# Shaping a minibinder for a UPF0033 protein

The target is a UPF0033 domain-containing protein from Methanomicrobiales.

Target sequence: MTKLELNVCGRSCPIPVLETRKKIREMAIGDELLIIVEYPPSKDNIIRFILRERHELCQIQEIDGKYHILIRKNGEINEPKISGFD

Starting binder: DEADDDSIEKKLEKLIKRLKAAIDANNGGTDSDGQQQQQQQQDDEIVDAVEAIAEFAENNPGAIKILRRKLDSGKLSPKVKEILREIIDVLS

Predicted starting complex, target first:
């Protein structure tokens, strides 16, 4: 199990979600990612992305005005990306 | 017709059109009747459209080249171009 960190403070929509997607793509199943984000709408969009992808949302803390979101990468659930690809 | 399910460029154009629509709705919100919840929903649509483009490009190796060509076309607004450049940068 590998623990990684991604700080997206100071980044505006839609960059925090894009960086999160890229980082998770680099991870192995069971790896953990700590995402640090300041902007509440970006925090909400990251959480929604994590839940949509069905990764585990382990912990959310607010520390000194920043959100610390700990997630664990789950195995892929083969849900179609967009139905028209097949 | 030949525009069906195997055209990477056509599917990418649909996703970019979705992004354009989301951005245009957000930029046109100055006349909204103070509906902040509606503006948050439009921001969410921008993020959703961006995620759809990024996921498509990750799964279709030629998509990044097509995105770069679309940037040169002159048909896209400056805001859409800026976002597409960021997508390419993150995926590259």
């Amino acid at each position: 199990m590998t623990k990684l960190e991604l700080n997206v403070c100071g980044r505006s929509c839609p960059i925090p979600v894009l960086e999160t997607r890229k980082k998770i793509r680099e991870m192995a199943i069971g790896d953990e990612l700590l995402i640090i984000v300041e902007y509440p709408p970006s925090k909400d969009n990251i959480i929604r992305f994590i839940l949509r992808e069905r990764h585990e949302l382990c912990q959310i803390q607010e520390i000194d005005g920043k959100y610390h979101i700990l997630i664990r990468k789950n195995g892929e659930i083969n849900e179609p990306k967009i139905s028209g690809f097949d | 017709d030949e525009a069906d399910d195997d055209s990477i460029e056509k599917k990418l154009e649909k996703l970019i059109k979705r992004l354009k629509a989301a951005i245009d709705a957000n930029n046109g919100g100055t006349d909204s009747d103070g509906q902040q919840q509606q503006q948050q929903q439009q921001d969410d649509e921008i993020v959703d459209a961006v995620e759809a483009i990024a996921e498509f490009a990750e799964n279709n190796p030629g998509a990044i080249k097509i995105l770069r060509r679309k940037l040169d076309s002159g048909k896209l607004s400056p805001k859409v171009k800026e976002i597409l450049r960021e997508i390419i940068d993150v995926l590259s």

All structures and binding effects here are computed rather than measured, so they may be mistaken.

## Helix 2 and its neighbors

The first design makes two changes to the binder, E51P and I83V. E51, in helix 2, lies against the target's V17 and F49, while I83, in helix 4, meets the target's P14. The variant shows reduced predicted binding, and the starting binder remains our baseline, the best design so far. No reliable bound arrangement emerges. Proline may disrupt helix 2, though the smaller valine could also contribute.

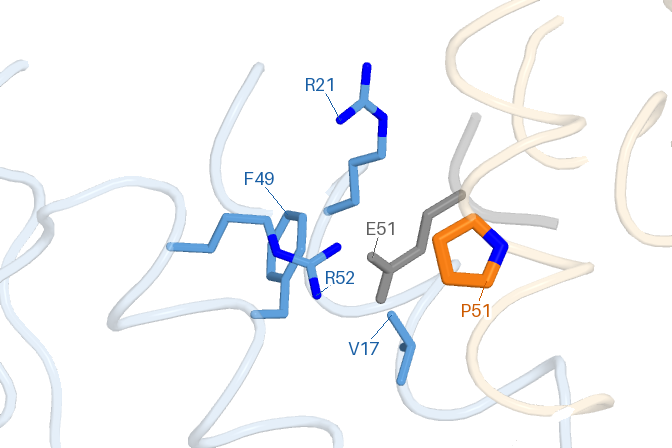
E51P near target V17, R21, F49 and R52, with the old side chain gray, the new one orange and target residues blue. In every panel, a dashed line is a polar contact in that particular model; the text goes by what most predictions agree on, which may be fewer bonds.

Next come I46V and D89T. The binder's I46 rests on target C13, and its D89 grazes target K22. With both included, the binder is expected to track the baseline closely, so neither is kept. The new residues make the same contacts, which suggests that little depends on isoleucine's extra carbon.

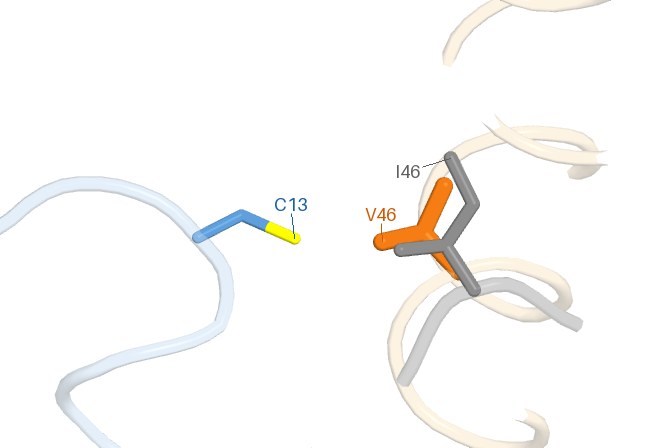
I46V beside target C13.

E51D and E58R alter two acids on helix 2. E51 touches target V17 and F49, while E58 forms a salt bridge with target R21 and leans on R25. When these changes enter the baseline, predicted binding is greatly weakened, and they are dropped. The binder finds no dependable placement. An arginine facing two target arginines would plausibly be repelled, but this pair cannot separate that effect from the shortening at position 51.

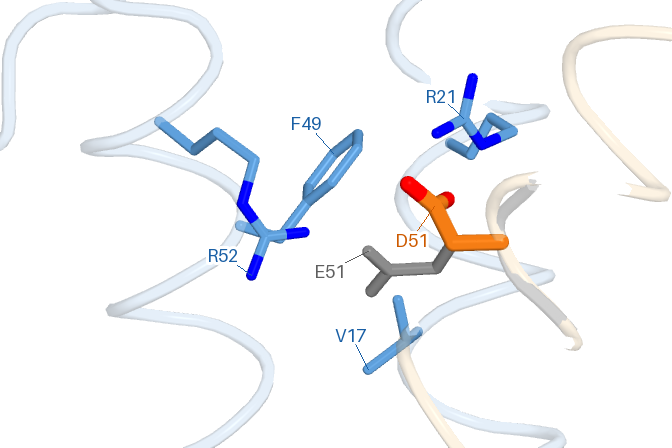
E51D, laid onto the earlier design's pose, near target V17, R21, F49 and R52.

V47F enlarges a binder valine that touches target V17 and N45, and E58D shortens the acid paired with target R21. If the binder acquires both, the modelled complex is about as stable as before, and the baseline stands. F47 spreads across target C13, P14, P41, S42 and N45, while D58 pairs with target R21 and R25. The wider reach brings no evident net gain.

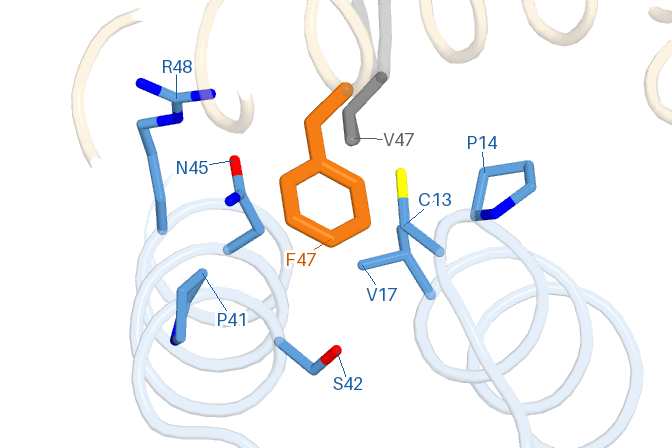
V47F among target C13, P14, V17, P41, S42, N45 and R48.

E51D returns alongside V90I. The binder's E51 sits against target V17 and F49, and its V90, on helix 4, against target L18 and K22. In the prediction, the pair renders the binder no more or less sticky, and it is set aside. D51 forms salt bridges with target R21 and R52, perhaps offsetting the loss of its contact with V17. I90 keeps valine's partners.

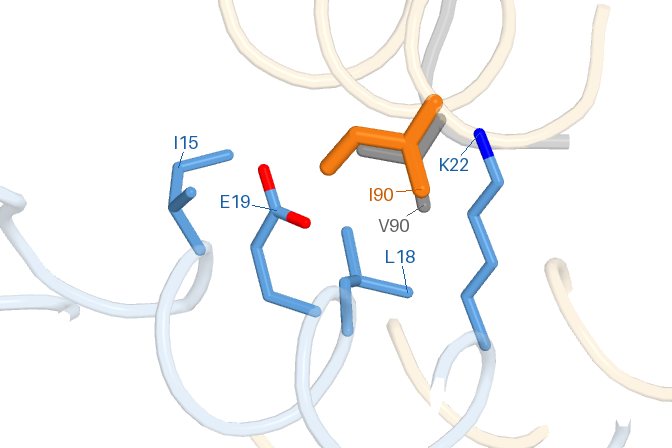
V90I near target I15, L18, E19 and K22.

D44N removes the charge from a binder residue paired with target R48, and A54I enlarges one that touches target R21. Where these changes are made, predicted affinity climbs, and both join the baseline. N44 still lies against target R48, and I54 against R21. On helix 4, binder E86 gains a salt bridge to target K22, and D89 settles against the same lysine. Isoleucine may cover more of arginine's hydrocarbon stem, although neither change is tested alone.

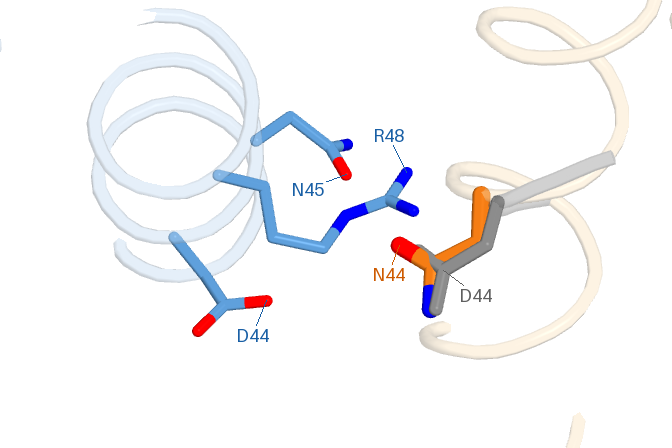
The binder's D44N near the target's D44, N45 and R48.

## The edges of the interface

The next design combines I23V, Q39R and V90I. I23, in helix 1, has no lasting target contact, and Q39 brushes target Y39. V90 now touches target R21 and K22, with a backbone hydrogen bond to R25. This variant shows essentially unchanged predicted binding and is not kept. R39 hydrogen-bonds to target Y39, I90 meets target L18, R21, K22 and R25, and binder K79 bonds to the backbone of target C13. These added contacts do not explain the flat result.

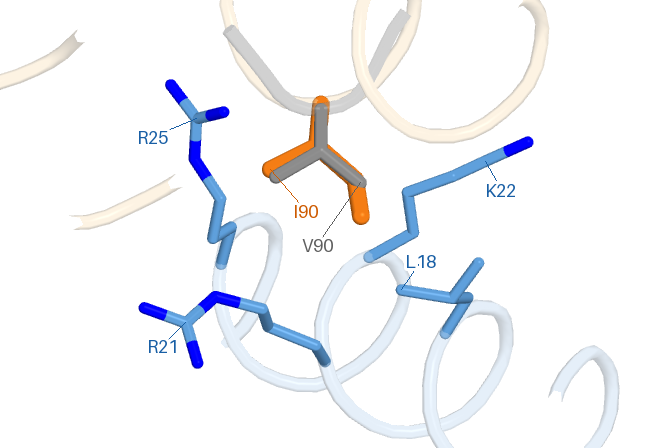
V90I among target L18, R21, K22 and R25.

E51D and D89E adjust the lengths of two binder acids. In this baseline E51 pairs with target R52, and D89 with target K22. With both changes included, the binder is predicted to match the baseline, which stays in place. D51 adds a bridge to target R21, and E89 holds on to K22, but binder E86 loses its own bridge to that lysine. The gain and loss may cancel.

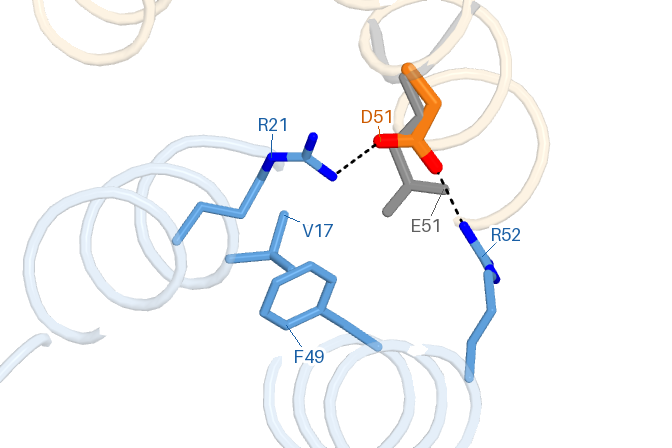
E51D near target V17, R21, F49 and R52.

Q37A, Q39R and D43A all lie early in helix 2. Q37 makes no regular target contact, Q39 skims target Y39, and D43 hydrogen-bonds to that tyrosine while touching target C13 and P41. When the three are introduced, predicted binding improves, giving a new baseline.

The new contacts are sparse and do not explain the gain. A37 has no steady partner, R39 grazes target Y39 and P41, and A43 only just reaches target C13, P41 and N45. Removing D43 may avoid the cost of stripping water from a charge beside nonpolar residues, but the credit belongs to the group.

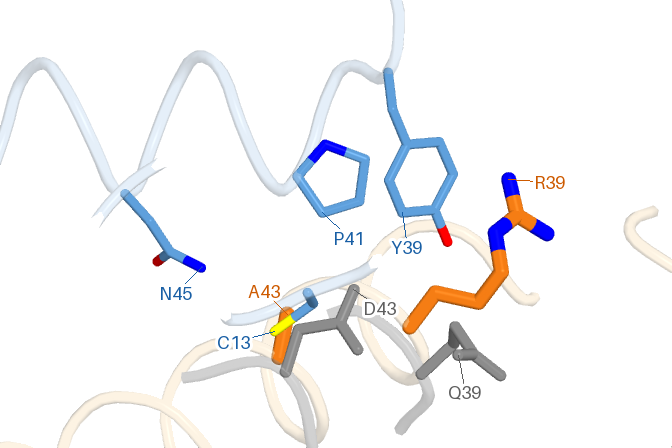
D43A and Q39R near target C13, Y39, P41 and N45.

## The hydrophobic center and nearby charges

V50Y replaces a binder valine nestled against target P14 and L18. Its companion, E86L, replaces an acid that touches target I15 and pairs with K22, but also sits near the target's negatively charged E19. With both changes, the complex is predicted to be less stable, so the baseline holds. Y50 adds target V17, and L86 meets target I15, L18 and E19. Binder N44 and E82 gain contacts, while binder V47 loses target P14. Tyrosine may be too bulky here, though it is not tested separately.

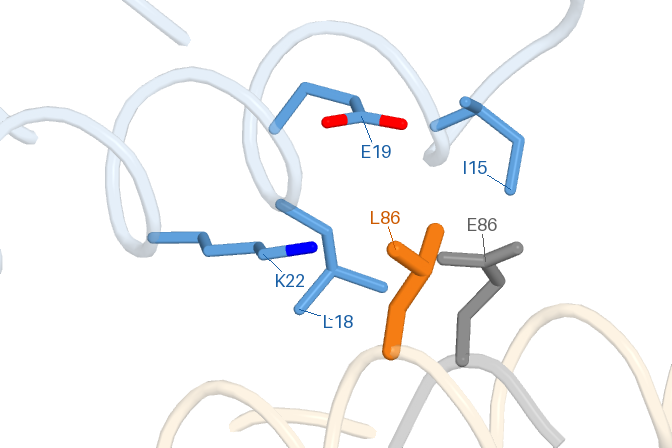
E86L near target I15, L18, E19 and K22.

I46S puts a small polar group where the binder touches target C13 and P14, and E51D shortens the partner of target R52. Together they leave the modelled binder about as sticky as before, and neither is retained. S46 keeps only target P14, while D51 bridges target R21 and R52. New contacts from binder N44, E82 and I83 to target N45, R11 and I15, respectively, may help compensate for the lost isoleucine.

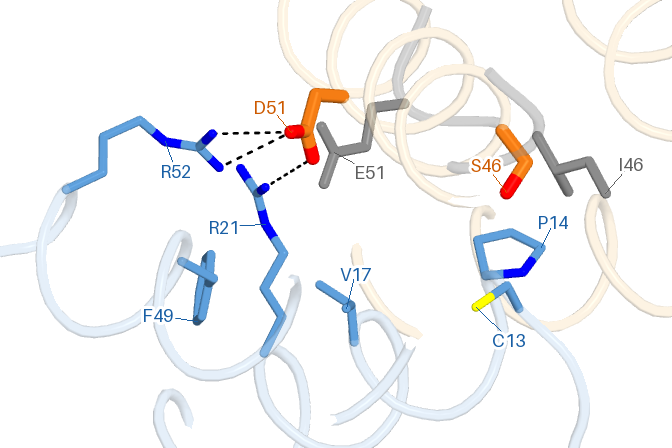
E51D and I46S with target C13, P14, V17, R21, F49 and R52.

D48T and I54E move a negative charge along helix 2. D48 forms a salt bridge with target R48, and I54 lies along target R21. Where this swap is made, predicted affinity falls, and it is discarded. T48 has no steady partner, while E54 pairs with target R21. Again, binder N44 and E82 gain contacts and V47 loses target P14. The new salt bridge may not repay the loss of both the old one and isoleucine's nonpolar surface.

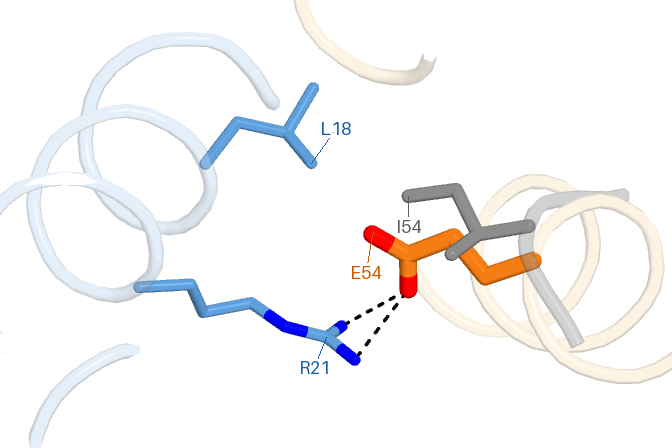
I54E beside target L18 and R21.

A43V and N44A change two lightly engaged binder residues. A43 brushes target C13, P41 and N45, and N44 brushes target N45 and R48. The variant shows weaker predicted binding and is left behind. V43 sits more firmly on target C13 and P41, and A44 stays marginal. However, binder Q40 loses target D44, and binder V47 loses target P14. Extra bulk at 43 might nudge the helix away, or the polar group at 44 might be missed.

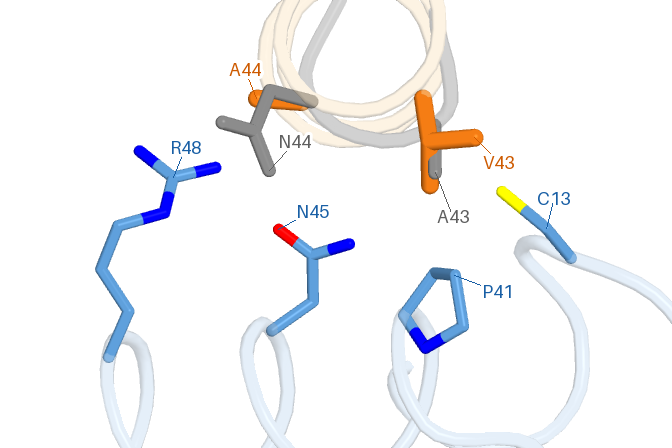
A43V and N44A near target C13, P41, N45 and R48.

T30M falls in a binder loop and E55D in helix 2, and neither original residue consistently reaches the target. With these included, the binder is expected to perform much like the baseline, which is retained. The replacements make no lasting contact either, probably explaining the lack of effect.

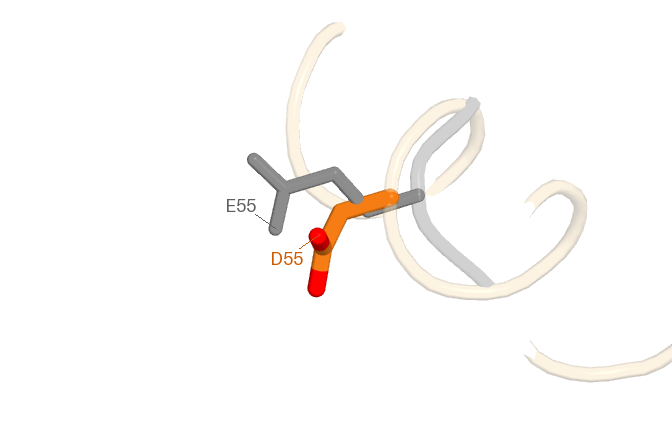
E55D, with no target residue close enough to draw.

## Helix 4, helix 2 and the outer surface

E86L and V90I now appear together on helix 4. E86 touches target I15 and pairs with K22 near E19, while V90 meets target K22 and makes a backbone hydrogen bond to R25. When both enter the baseline, computed binding improves, and they are carried forward.

L86 lies across target I15, L18 and E19. I90 covers target L18, R21 and K22 and keeps the backbone bond. Binder E82 gains a bridge to target R11 and a contact with I15, and binder N44 bonds to target N45. Meanwhile, binder V47 and D48 lose their links to target P14 and R48. Broader nonpolar contact and less repulsion from target E19 are plausible reasons for the gain. The result also points toward V50Y as the liability in the earlier design containing E86L.

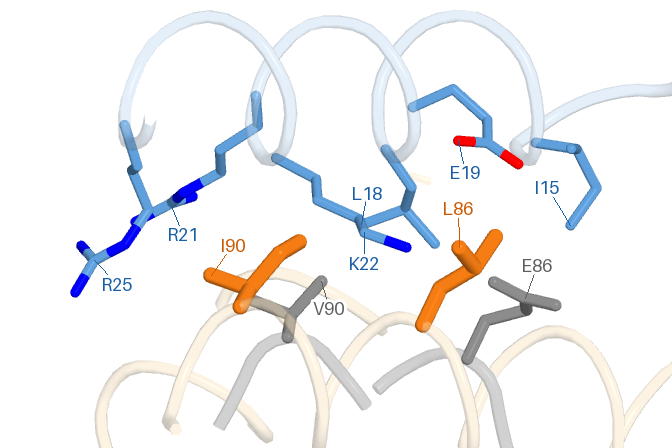
V90I and E86L with target I15, L18, E19, R21, K22 and R25.

N26V changes a helix 1 residue with no steady target partner, and E51D again shortens the binder acid paired with target R52. Once the binder acquires both, the complex is predicted to be more stable, making this the baseline. V26 stays off the interface, and D51 bridges target R21 and R52. Those same bridges appeared in three designs with no predicted gain, so they are not a sufficient explanation. They may count for more beside the altered helix 4, or V26 may help the binder's own fold.

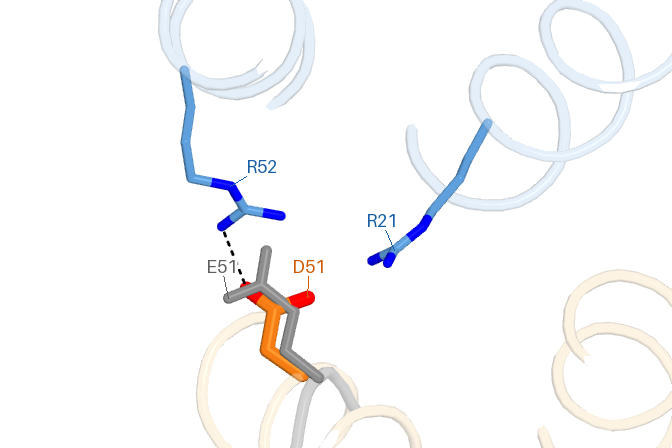
E51D with target R21 and R52.

A43F enlarges the binder alanine now resting on target C13, and D89Q neutralizes the acid paired with target K22. The pair renders the modelled binder less sticky and is rejected. F43 reaches target C13 and P41, Q89 hydrogen-bonds to target K22, and binder D48 regains its bridge to target R48. Crowding at 43, weaker attraction at 89, or both could be responsible.

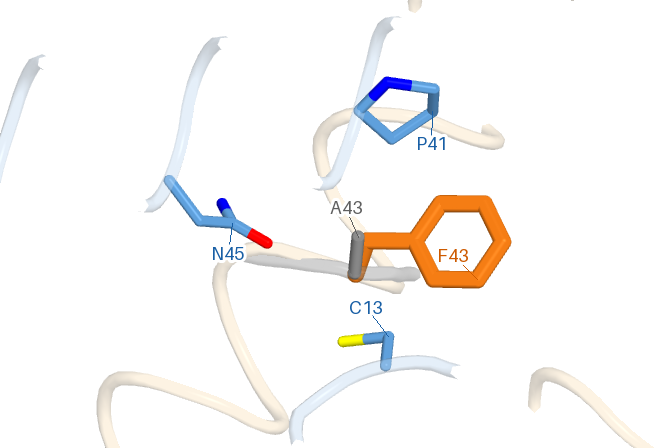
A43F near target C13, P41 and N45.

A3L, Q42V and R85Q alter binder helices 1, 2 and 4 at positions without persistent target contacts. Where these changes are made, predicted affinity is preserved, and the baseline stays. None of the new side chains engages the target, which likely accounts for the tolerance.

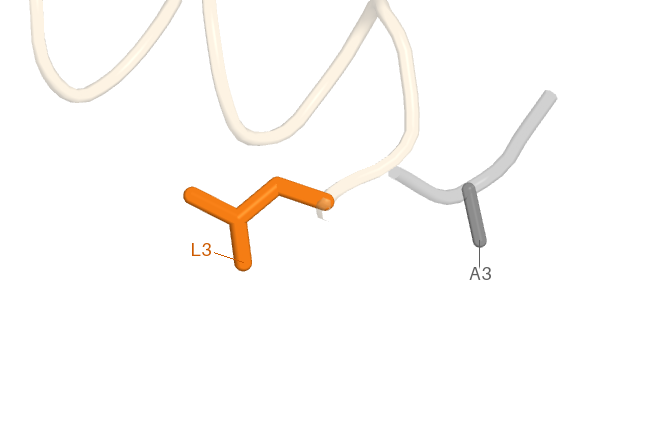
A3L, with the old binder laid onto the new pose and no target residue close enough to draw.

G29A changes a binder loop and Q36M an early position in helix 2, neither in regular touch with the target. The variant shows about the same predicted binding and is not adopted. A29 and M36 also lack steady partners, so they presumably have little influence on the interface.

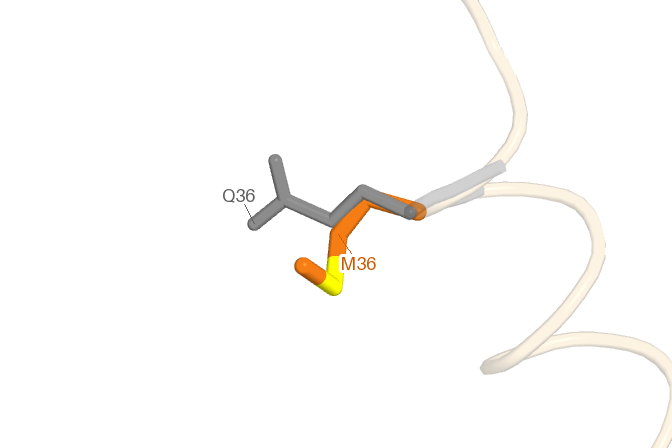
Q36M, with no target residue near enough to show.

## What this target wants

The best design overall carries N26V, Q37A, Q39R, D43A, D44N, E51D, A54I, E86L and V90I. It is predicted to bind far better than the starting binder, with a confidently modelled interface.

Final binder: DEADDDSIEKKLEKLIKRLKAAIDAVNGGTDSDGQQAQRQQQANEIVDAVDAIIEFAENNPGAIKILRRKLDSGKLSPKVKEILRLIIDILS

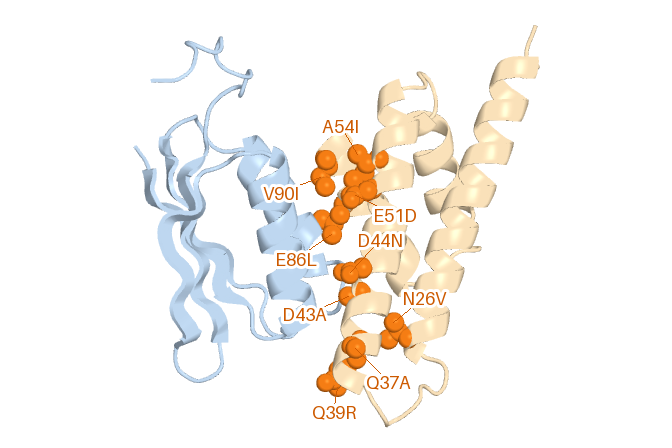
The final complex, with the target pale blue, the binder pale orange and side chains that differ from the start as orange spheres.

The predictions favor aliphatic side chains over the target's C13, P14, I15 and L18. The binder supplies A43, I46 and V50 from helix 2 and I83, L86 and I90 from helix 4. Nearby, its V47 meets target N45 and its I54 lies along target R21. Position 46 appears forgiving, while the best design keeps 43 small and 50 moderate in size.

Around that center, the predictions favor acids facing the target's positive charges: binder D51 with R21 and R52, binder E82 with R11, and binder D89 with K22. Polar side chains complete the rim. Binder Q40 hydrogen-bonds to target D44, N44 to target N45 and R48, and K79 to target S12 and the C13 backbone, while R39 rests against target Y39.

The predictions argue against proline in the middle of helix 2, a positive charge at 58, larger residues at 43, tyrosine at 50, and moving the acid from 48 to 54. Each warning comes from a design with more than one change, so it remains an inference. Extra contacts alone often bring no predicted gain, and what seems to count is a side chain whose size and charge suit its neighbors on the target.